# Reshaping an antibody against a ParE-like toxin domain

We begin with an antibody Fv that uses loops from both its heavy chain (HC) and light chain (LC) to sit on a ParE-like toxin domain-containing protein. The structures and binding effects we discuss are all computed, not measured.

Target: MIKVQLSNDNVLRVHYKAPQRIITKAVQLANEFINGSLLPRKLSNGKLRVIDVDTNNRIVIESTGKINLYEHQQYNKKIKLISR

Starting design: VH: QVQLVQSGAEVKKPGSSVKVSCKASGYTFTSAFISWVRQAPGQGLEYLGIINPSNGSTNYNEKFKGRVTITADKSTSTAYMELSSLRSEDTAVYYCARIDANLSLEERKKSVWGQGTMVTVSS VL: DVVMTQSPLSLPVTLGQPASISCRSSQSRTDSDRKPVIYWFQQRPGQSPRRLIYEISERSSGVPDRFSGSGSGTDFTLKISRVEAEDVGVYYCMQVIKGLFTFGQGTKLEIK

Predicted starting complex, target first:
Amino acid sequence: MIKVQLSNDNVLRVHYKAPQRIITKAVQLANEFINGSLLPRKLSNGKLRVIDVDTNNRIVIESTGKINLYEHQQYNKKIKLISR
Amino acid sequence: QVQLVQSGAEVKKPGSSVKVSCKASGYTFTSAFISWVRQAPGQGLEYLGIINPSNGSTNYNEKFKGRVTITADKSTSTAYMELSSLRSEDTAVYYCARIDANLSLEERKKSVWGQGTMVTVSS
Amino acid sequence: DVVMTQSPLSLPVTLGQPASISCRSSQSRTDSDRKPVIYWFQQRPGQSPRRLIYEISERSSGVPDRFSGSGSGTDFTLKISRVEAEDVGVYYCMQVIKGLFTFGQGTKLEIK
């Protein structure tokens, strides 16, 4: 896992070896969320918010405010664990 | 608790400048944006601009670009809005606010507006 | 440029009756992948505004559940299920697109 700087002292937590193109796009999308210009999807009664980077890459925003980048397979496993 | 406290009312002459302060408390100042909004007597809300206190970056309403300057001082947890070349139509109450929802689940439910600063521009 | 149009601009309501305020964005599609982020604010007489609704439908802390927000595309609605005397004031919608905040004109809610 690597950490990438975001706006307002936030951090993108990257949970796999993501291509740089995907990291760059994820940072852009995360910063749009942080500045209020992007509405994420809501899951698990609003406990999780999700931003689709593309079909295989997802940003997951936890209720604590932690911002994570997952590959599709990791995302599916993580959502099962959180949603029960 | 989360609070935004603004500087006091001002009376200004046309052509001068005004600088309004907005002191934040009860949260991490750099974690949220500060927005500036004004309201002329009997009128609606009008957005001036926003600042990211963590890095000082701003976005201004185009109507005010060139006349408005928004800054932040991390050491005092204070944002400032300066409006130059004042005209009578700039007479308004000026508000600072934390109104976005980009924080943790618990914090994004909270928003706060300052008490407002009346700026009167008259000859 | 984006314009937010509220209707009605004046809304007289009988106590205990429902009220509905509409907000329409002039920008149906600037970015095909993005929905507008819609907020609702209430300003009681003589007070600072306060946020009622964020993210289209989420209530701020301390906002009674008789307030609800909904909508999609360019059309958004604030509903008050049963109007109370304390609801008198002006209601504003606001849209955020690409970091730019745009307010509607306001809707003045009065008890008749």
């Amino acid at each position: 896992m690597i950490k990438v700087q975001l706006s307002n002292d936030n951090v993108l937590r990257v949970h796999y070896k993501a291509p740089q193109r995907i990291i760059t796009k994820a940072v852009q999308l995360a910063n749009e969320f942080i500045n209020g210009s992007l509405l994420p999807r809501k899951l698990s009664n609003g406990k999780l918010r999700v931003i689709d980077v593309d079909t295989n890459n997802r940003i997951v925003i936890e209720s604590t405010g932690k911002i994570n980048l997952y590959e599709h397979q990791q995302y599916n496993k993580k959502i099962k664990l959180i949603s029960r | 608790q989360v609070q935004l406290v603004q500087s006091g009312a001002e009376v200004k002459k046309p052509g001068s400048s005004v600088k309004v302060s907005c002191k934040a408390s009860g949260y991490t100042f750099t974690s949220a944006f500060i927005s500036w909004v004004r309201q002329a007597p009997g009128q609606g809300l009008e957005y001036l601009g926003i600042i990211n206190p963590s890095n000082g970056s701003t976005n201004y309403n185009e109507k005010f670009k060139g006349r408005v300057t928004i800054t932040a001082d991390k050491s005092t947890s204070t944002a400032y809005m300066e409006l130059s070349s004042l005209r009578s139509e700039d007479t308004a109450v000026y508000y600072c606010a934390r109104i976005d929802a980009n924080l943790s689940l618990e914090e994004r439910k909270k928003s706060v507006w300052g008490q407002g600063t009346m700026v009167t521009v008259s000859s | 440029d984006v314009v937010m149009t509220q209707s009605p601009l004046s809304l007289p309501v009988t106590l205990g009756q429902p009220a509905s305020i509409s907000c329409r964005s002039s920008q149906s599609r600037t970015d095909s992948d993005r929905k507008p982020v819609i907020y609702w604010f209430q300003q009681r007489p003589g007070q600072s505004p306060r946020r009622l609704i964020y993210e289209i439908s989420e209530r701020s802390s301390g906002v009674p559940d008789r307030f609800s927000g909904s909508g999609s595309g360019t059309d958004f609605t604030l509903k008050i299920s049963r109007v109370e005397a304390e609801d008198v004031g002006v209601y504003y919608c606001m849209q955020v697109i690409k970091g730019l905040f745009t307010f509607g004109q306001g809707t003045k809610l009065e008890i008749k």

Numbering is sequential along each chain. Antibody residues carry HC or LC; all others belong to the target.

The light chain lies along G36 to L39 and forms salt bridges with E32, K42 and R49. The heavy chain meets N8, I34 and N35, and its third loop reaches S63 and T64. Each mutant is built on, and compared with, the best design so far: the incumbent.

## HC S31F, HC N102F, LC P36F

Three positions become phenylalanine. HC S31 grazes N8, HC N102 rests on I34 and hydrogen-bonds to its backbone, and LC P36 has no lasting contact.

These changes are expected to weaken binding greatly. No reliable pose emerges, though phenylalanine's inability to replace that hydrogen bond may contribute.

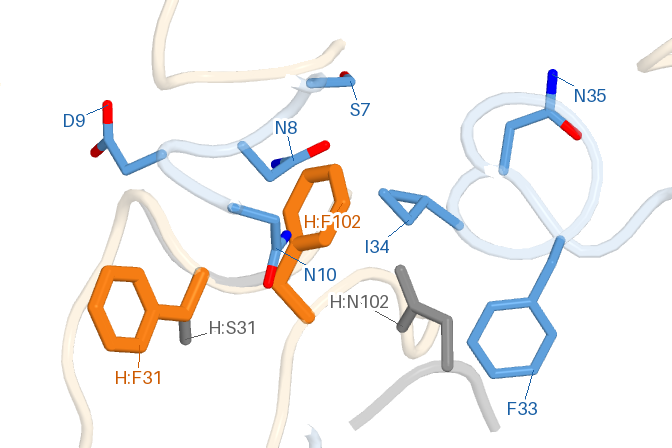
HC N102F and HC S31F are overlaid on the earlier pose near N8 and I34, with old side chains gray, new ones orange and target residues blue. Throughout, dashed lines are the polar contacts of just the one model drawn; the text counts only contacts that most of the models share.

## LC V37D, LC K98T, LC G99S

LC V37 lies against S37, L38 and L39. LC K98 brushes S37, to which the LC G99 backbone hydrogen-bonds.

Of incumbent and mutant, the better predicted binder is the incumbent, by far. The mutant's placement is uncertain, but aspartate beside two leucines may be costly, since burying a charge strips away its water.

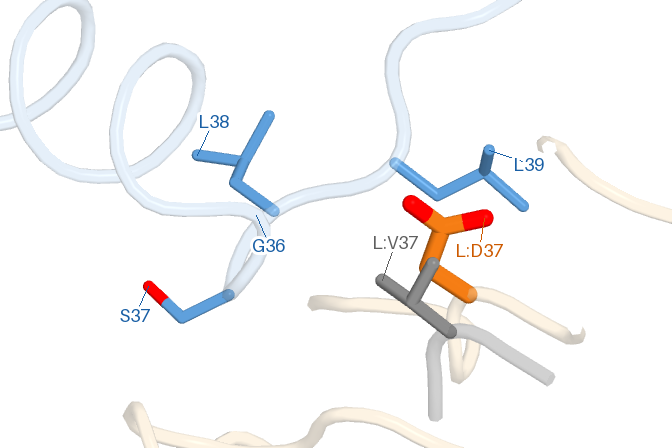
LC V37D is shown beside S37, L38 and L39.

## HC S54T, LC R34Y, LC Y54R

HC S54 hydrogen-bonds to the N8 backbone, and LC R34 pairs with E32 while touching L38. LC Y54, in the framework, makes no stable contact.

With these changes, predicted binding appears sharply diminished. Without a trustworthy pose, we can only suspect the loss of the charge facing E32.

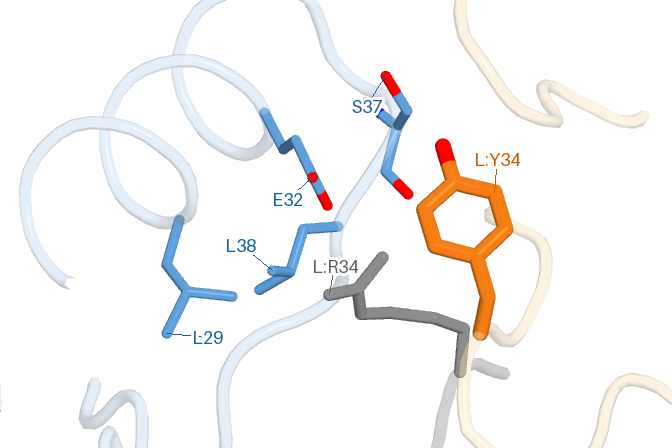
LC R34Y is overlaid on the earlier pose near E32 and L38.

## HC S31N, HC F33L, LC E55D

HC S31 skims N8, while HC F33 covers N8, I34 and N35. LC E55 touches L39 and bridges to K42 and R49.

Our prediction for this antibody: the changes make it bind far worse. Its pose is unresolved; perhaps the smaller leucine and aspartate fall short of their partners.

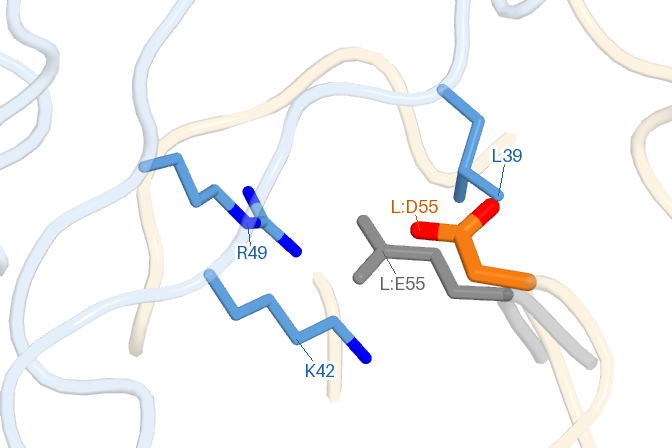
LC E55D is overlaid on the earlier pose near L39, K42 and R49.

## HC A101I, LC V37L, LC E58D

The HC A101 backbone hydrogen-bonds to R49, LC V37 sits on S37 to L39, and LC E58 pairs with K42.

This combination is expected to weaken binding severely. Added bulk from isoleucine or leucine could crowd the interface, but we have no dependable structure to check.

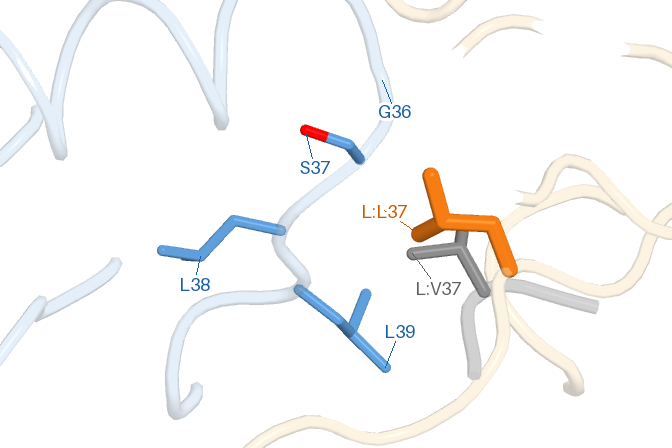
LC V37L appears alongside G36 to L39.

## HC S104P, HC L105E, HC R108Y

HC S104 touches T64, HC L105 meets S63 backbone to backbone, and HC R108 lies against the similarly charged R49.

Between the two designs, the prediction favors the incumbent. The mutant cannot be placed confidently. Proline restricts the backbone and might disturb the neighboring bond to S63.

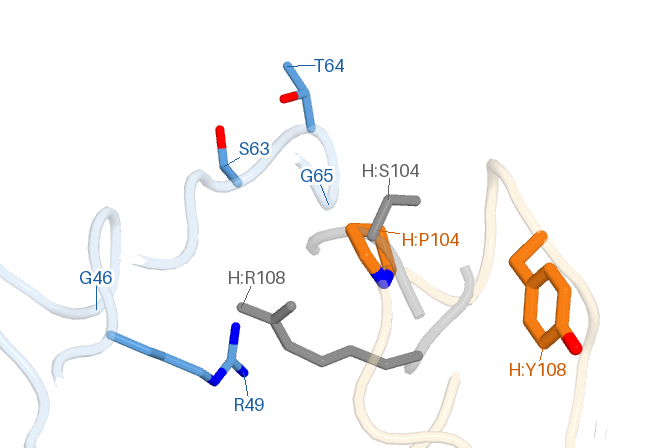
HC S104P and HC R108Y are shown with R49, S63 and T64.

## HC S31Y, HC N102D, HC R108K

HC S31 just reaches N8, HC N102 bonds to the I34 backbone, and HC R108 adjoins R49.

In the presence of these changes, modelled binding appears diminished. The geometry is unclear, though aspartate, unlike asparagine, cannot donate a hydrogen bond to a backbone carbonyl, which may matter.

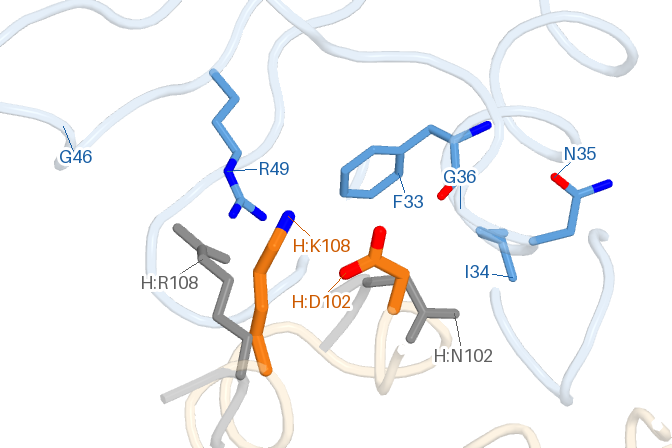
HC N102D and HC R108K are overlaid on the earlier pose near I34 and R49.

## HC N102Y, HC R108L, LC V37Y

Here we replace HC N102 at I34, HC R108 at R49, and LC V37 at S37 to L39.

The computed verdict: these changes make the antibody bind much worse. No convincing pose results, possibly because the tyrosines need more room than these sites offer.

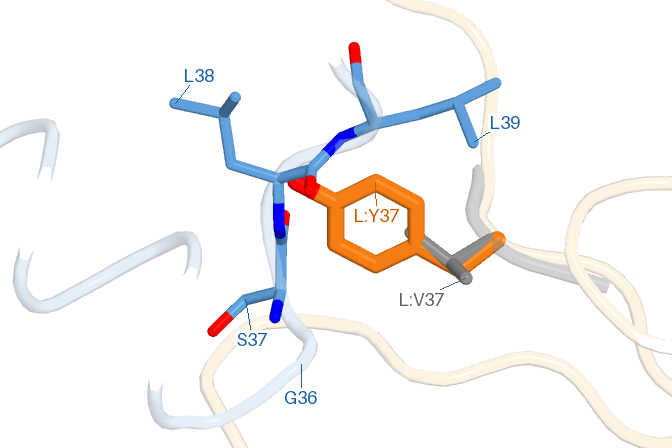
LC V37Y is overlaid on the earlier pose beside G36 to L39.

## HC S104Y, LC R34L, LC V96L

HC S104 rests on T64, LC R34 engages E32 and L38, and LC V96 lies against G36.

We expect these changes to weaken binding substantially. Leucine cannot form the E32 salt bridge, but with the pose undetermined, crowding elsewhere is equally plausible.

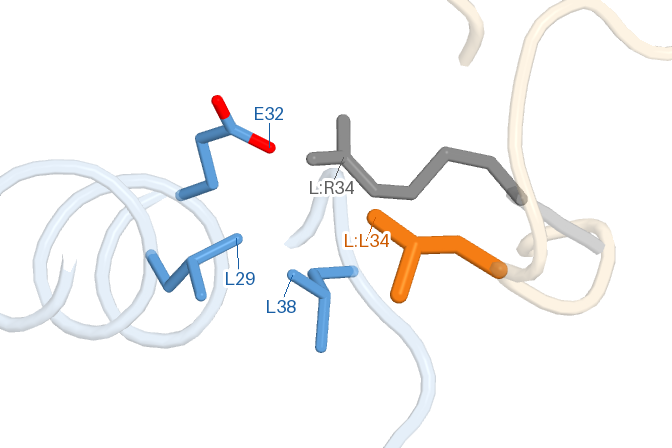
LC R34L is overlaid on the earlier pose near L29, E32 and L38.

## HC N52D, HC S54D, LC R34G

HC N52 and HC S54 both hydrogen-bond to N8, and LC R34 is the partner of E32.

Of the pair, the incumbent is by far the better predicted binder. We get no firm pose. Adding two acids near D9 while removing the charge opposite E32 may be electrostatically unfavorable.

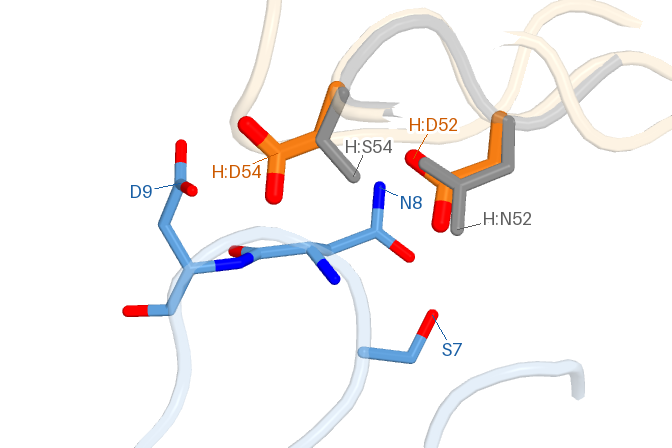
HC S54D and HC N52D are overlaid on the earlier pose near S7, N8 and D9.

## HC D100L, LC K35N, LC E58D

Neither HC D100 nor LC K35 contacts the target consistently. LC E58 leans on K42 and forms a salt bridge with it.

With these changes, predicted binding appears greatly enhanced, and all three carry forward in a new incumbent. HC L100 now touches N35 and G36, LC D58 keeps the bridge, and LC N35 remains unengaged.

Nearby, HC L103 gains contact with N10 and target F33 and I34, while HC A101 releases R49 and HC N102 releases I34. Trading an acid for leucine may help this loop settle onto hydrophobic surface, although no change is tested alone.

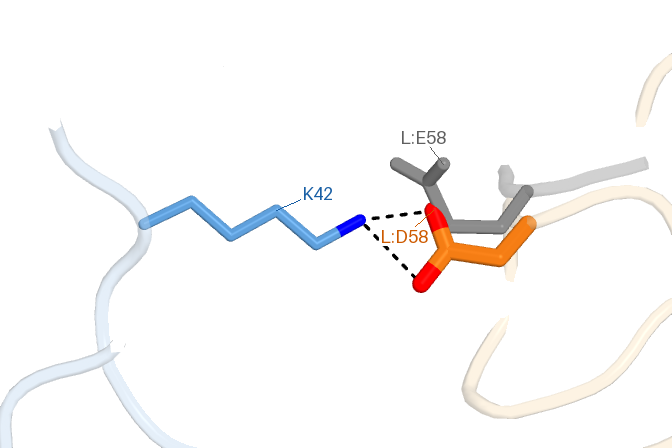
LC E58D is shown with K42.

## HC N52G, HC L103N, LC S32N

In our new incumbent, HC N52 hydrogen-bonds to S7 and N8. HC L103 nestles among target N10, F33, I34, G65 and I67, while LC S32 has no regular partner.

The forecast for this mutant: it binds far worse. The pose shifts, and none of the new residues holds a contact. HC T30 loses N8 and D9, and HC R108 leaves target F33. Removing polar and hydrophobic anchors together probably explains the slip.

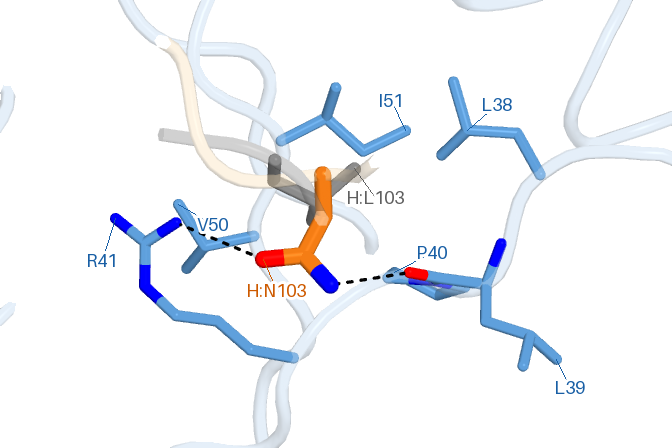
HC L103N is shown near L38, L39, P40 and I51, with the old antibody overlaid on the new pose.

## HC S31L, HC S104T, LC S32E

HC S31 grazes N8, HC S104 touches T64, and LC S32 lacks a persistent contact.

These changes are expected to weaken binding. HC T104 keeps T64, and the other two find no partner. HC A101 and HC N102 recover their original contacts, but HC N52 loses its bonds to S7 and N8, and HC L103 leaves N10. Those indirect losses may outweigh the gains.

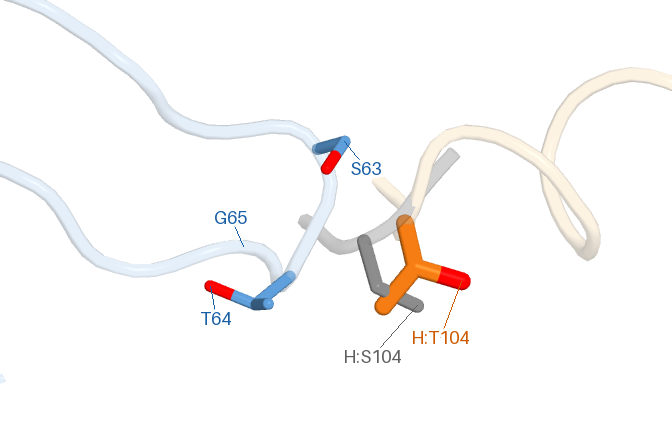
HC S104T appears beside S63, T64 and G65.

## HC T30H, HC R108D, LC V37Y

HC T30 hydrogen-bonds to N8 and D9, HC R108 touches target F33 near R49, and LC V37 meets S37 and L38.

The better predicted binder of the two is the incumbent, by a wide margin. No secure pose explains why. If aspartate gains anything from R49, the combined losses apparently overwhelm it.

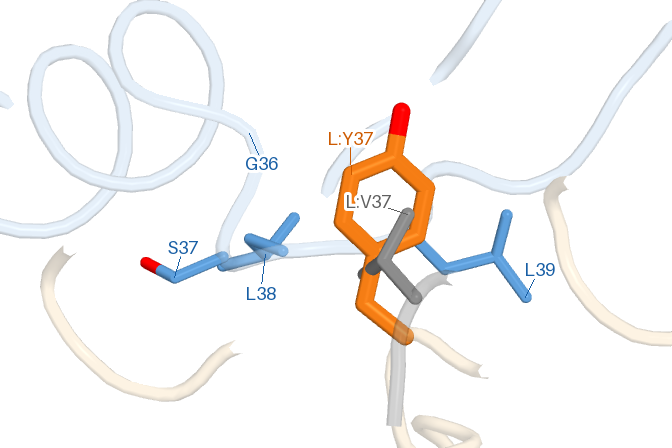
LC V37Y is shown with G36 to L39.

## HC T30Q, HC S104Y, HC R108Y

We change HC T30 at N8 and D9, HC S104 at T64, and HC R108 at target F33.

With this set, computed binding appears greatly diminished. HC Y104 reaches N10 and G65, and LC E55 gains a backbone bond to K42. However, HC Q30 keeps only N8, HC Y108 disengages, and HC L105 loses S63 altogether. The new contacts seem poor compensation.

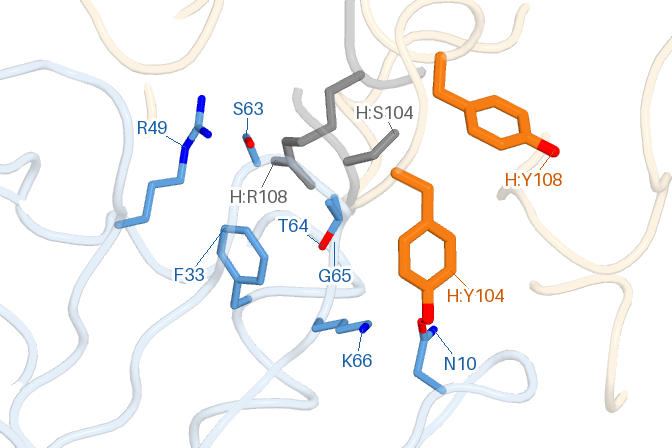
HC S104Y and HC R108Y are shown with target N10, F33, R49 and S63 to K66.

## HC I99R, LC G99Q, LC L100T

Only LC G99 has a stable contact here, its backbone bond to S37; HC I99 and LC L100 have none.

Our prediction: these changes make the antibody bind better, so we keep all three. LC Q99 retains that bond and adds contact with target N35. HC R99 only brushes N35 and G36, and LC T100 stays unengaged.

LC S57 and the LC E55 backbone gain hydrogen bonds to K42, while HC T30 loses D9, HC F33 loses N8, and HC L100 loses G36. Fuller engagement of N35 and K42 may explain the benefit, but the changes share the credit.

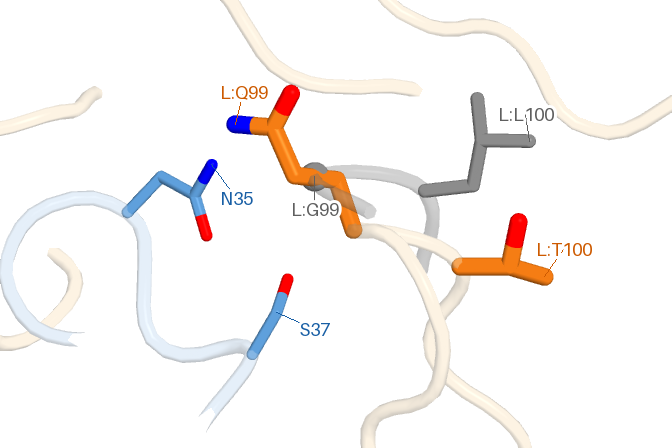
LC G99Q and LC L100T are shown with target N35 and S37.

## Together: HC I99R, HC D100L, LC K35N, LC E58D, LC G99Q, LC L100T

Our best design overall carries these six changes. It is predicted to bind far better than the start, with moderate confidence in its interface.

Final design: VH: QVQLVQSGAEVKKPGSSVKVSCKASGYTFTSAFISWVRQAPGQGLEYLGIINPSNGSTNYNEKFKGRVTITADKSTSTAYMELSSLRSEDTAVYYCARRLANLSLEERKKSVWGQGTMVTVSS VL: DVVMTQSPLSLPVTLGQPASISCRSSQSRTDSDRNPVIYWFQQRPGQSPRRLIYEISDRSSGVPDRFSGSGSGTDFTLKISRVEAEDVGVYYCMQVIKQTFTFGQGTKLEIK

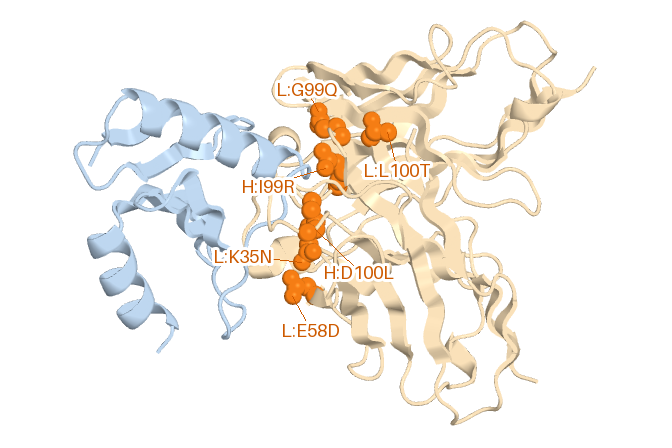
The whole complex shows the target in pale blue, the antibody in pale orange, and side chains changed from the start as orange spheres.

So what does this target want? At S7 and N8, the predictions favor small, neutral polar residues: HC T30, HC N52 and HC S54. Along I34 to L39, they favor aromatic HC F33 and aliphatic LC V37 and LC I56, with polar LC Q99 meeting N35 and S37. They also favor acids at LC 55 and LC 58 facing K42 and R49, and an arginine facing E32, now LC R29, while LC R34 rests on L38.

In the third heavy loop, they favor small HC S104 at T64, the HC L105 backbone bond to S63, and HC R108 against target F33 despite nearby R49. Leucines at HC 100 and HC 103 accompany the large predicted gain, though neither is among the final design's main contacts.

Because the changes always come in threes, our warnings are tentative. The predictions discourage bulk or charge at LC V37, acids facing N8, and replacing HC N102, HC R108 or LC R34. Both improved mutants mostly alter side chains that had no stable contact, which suggests building around the existing anchors.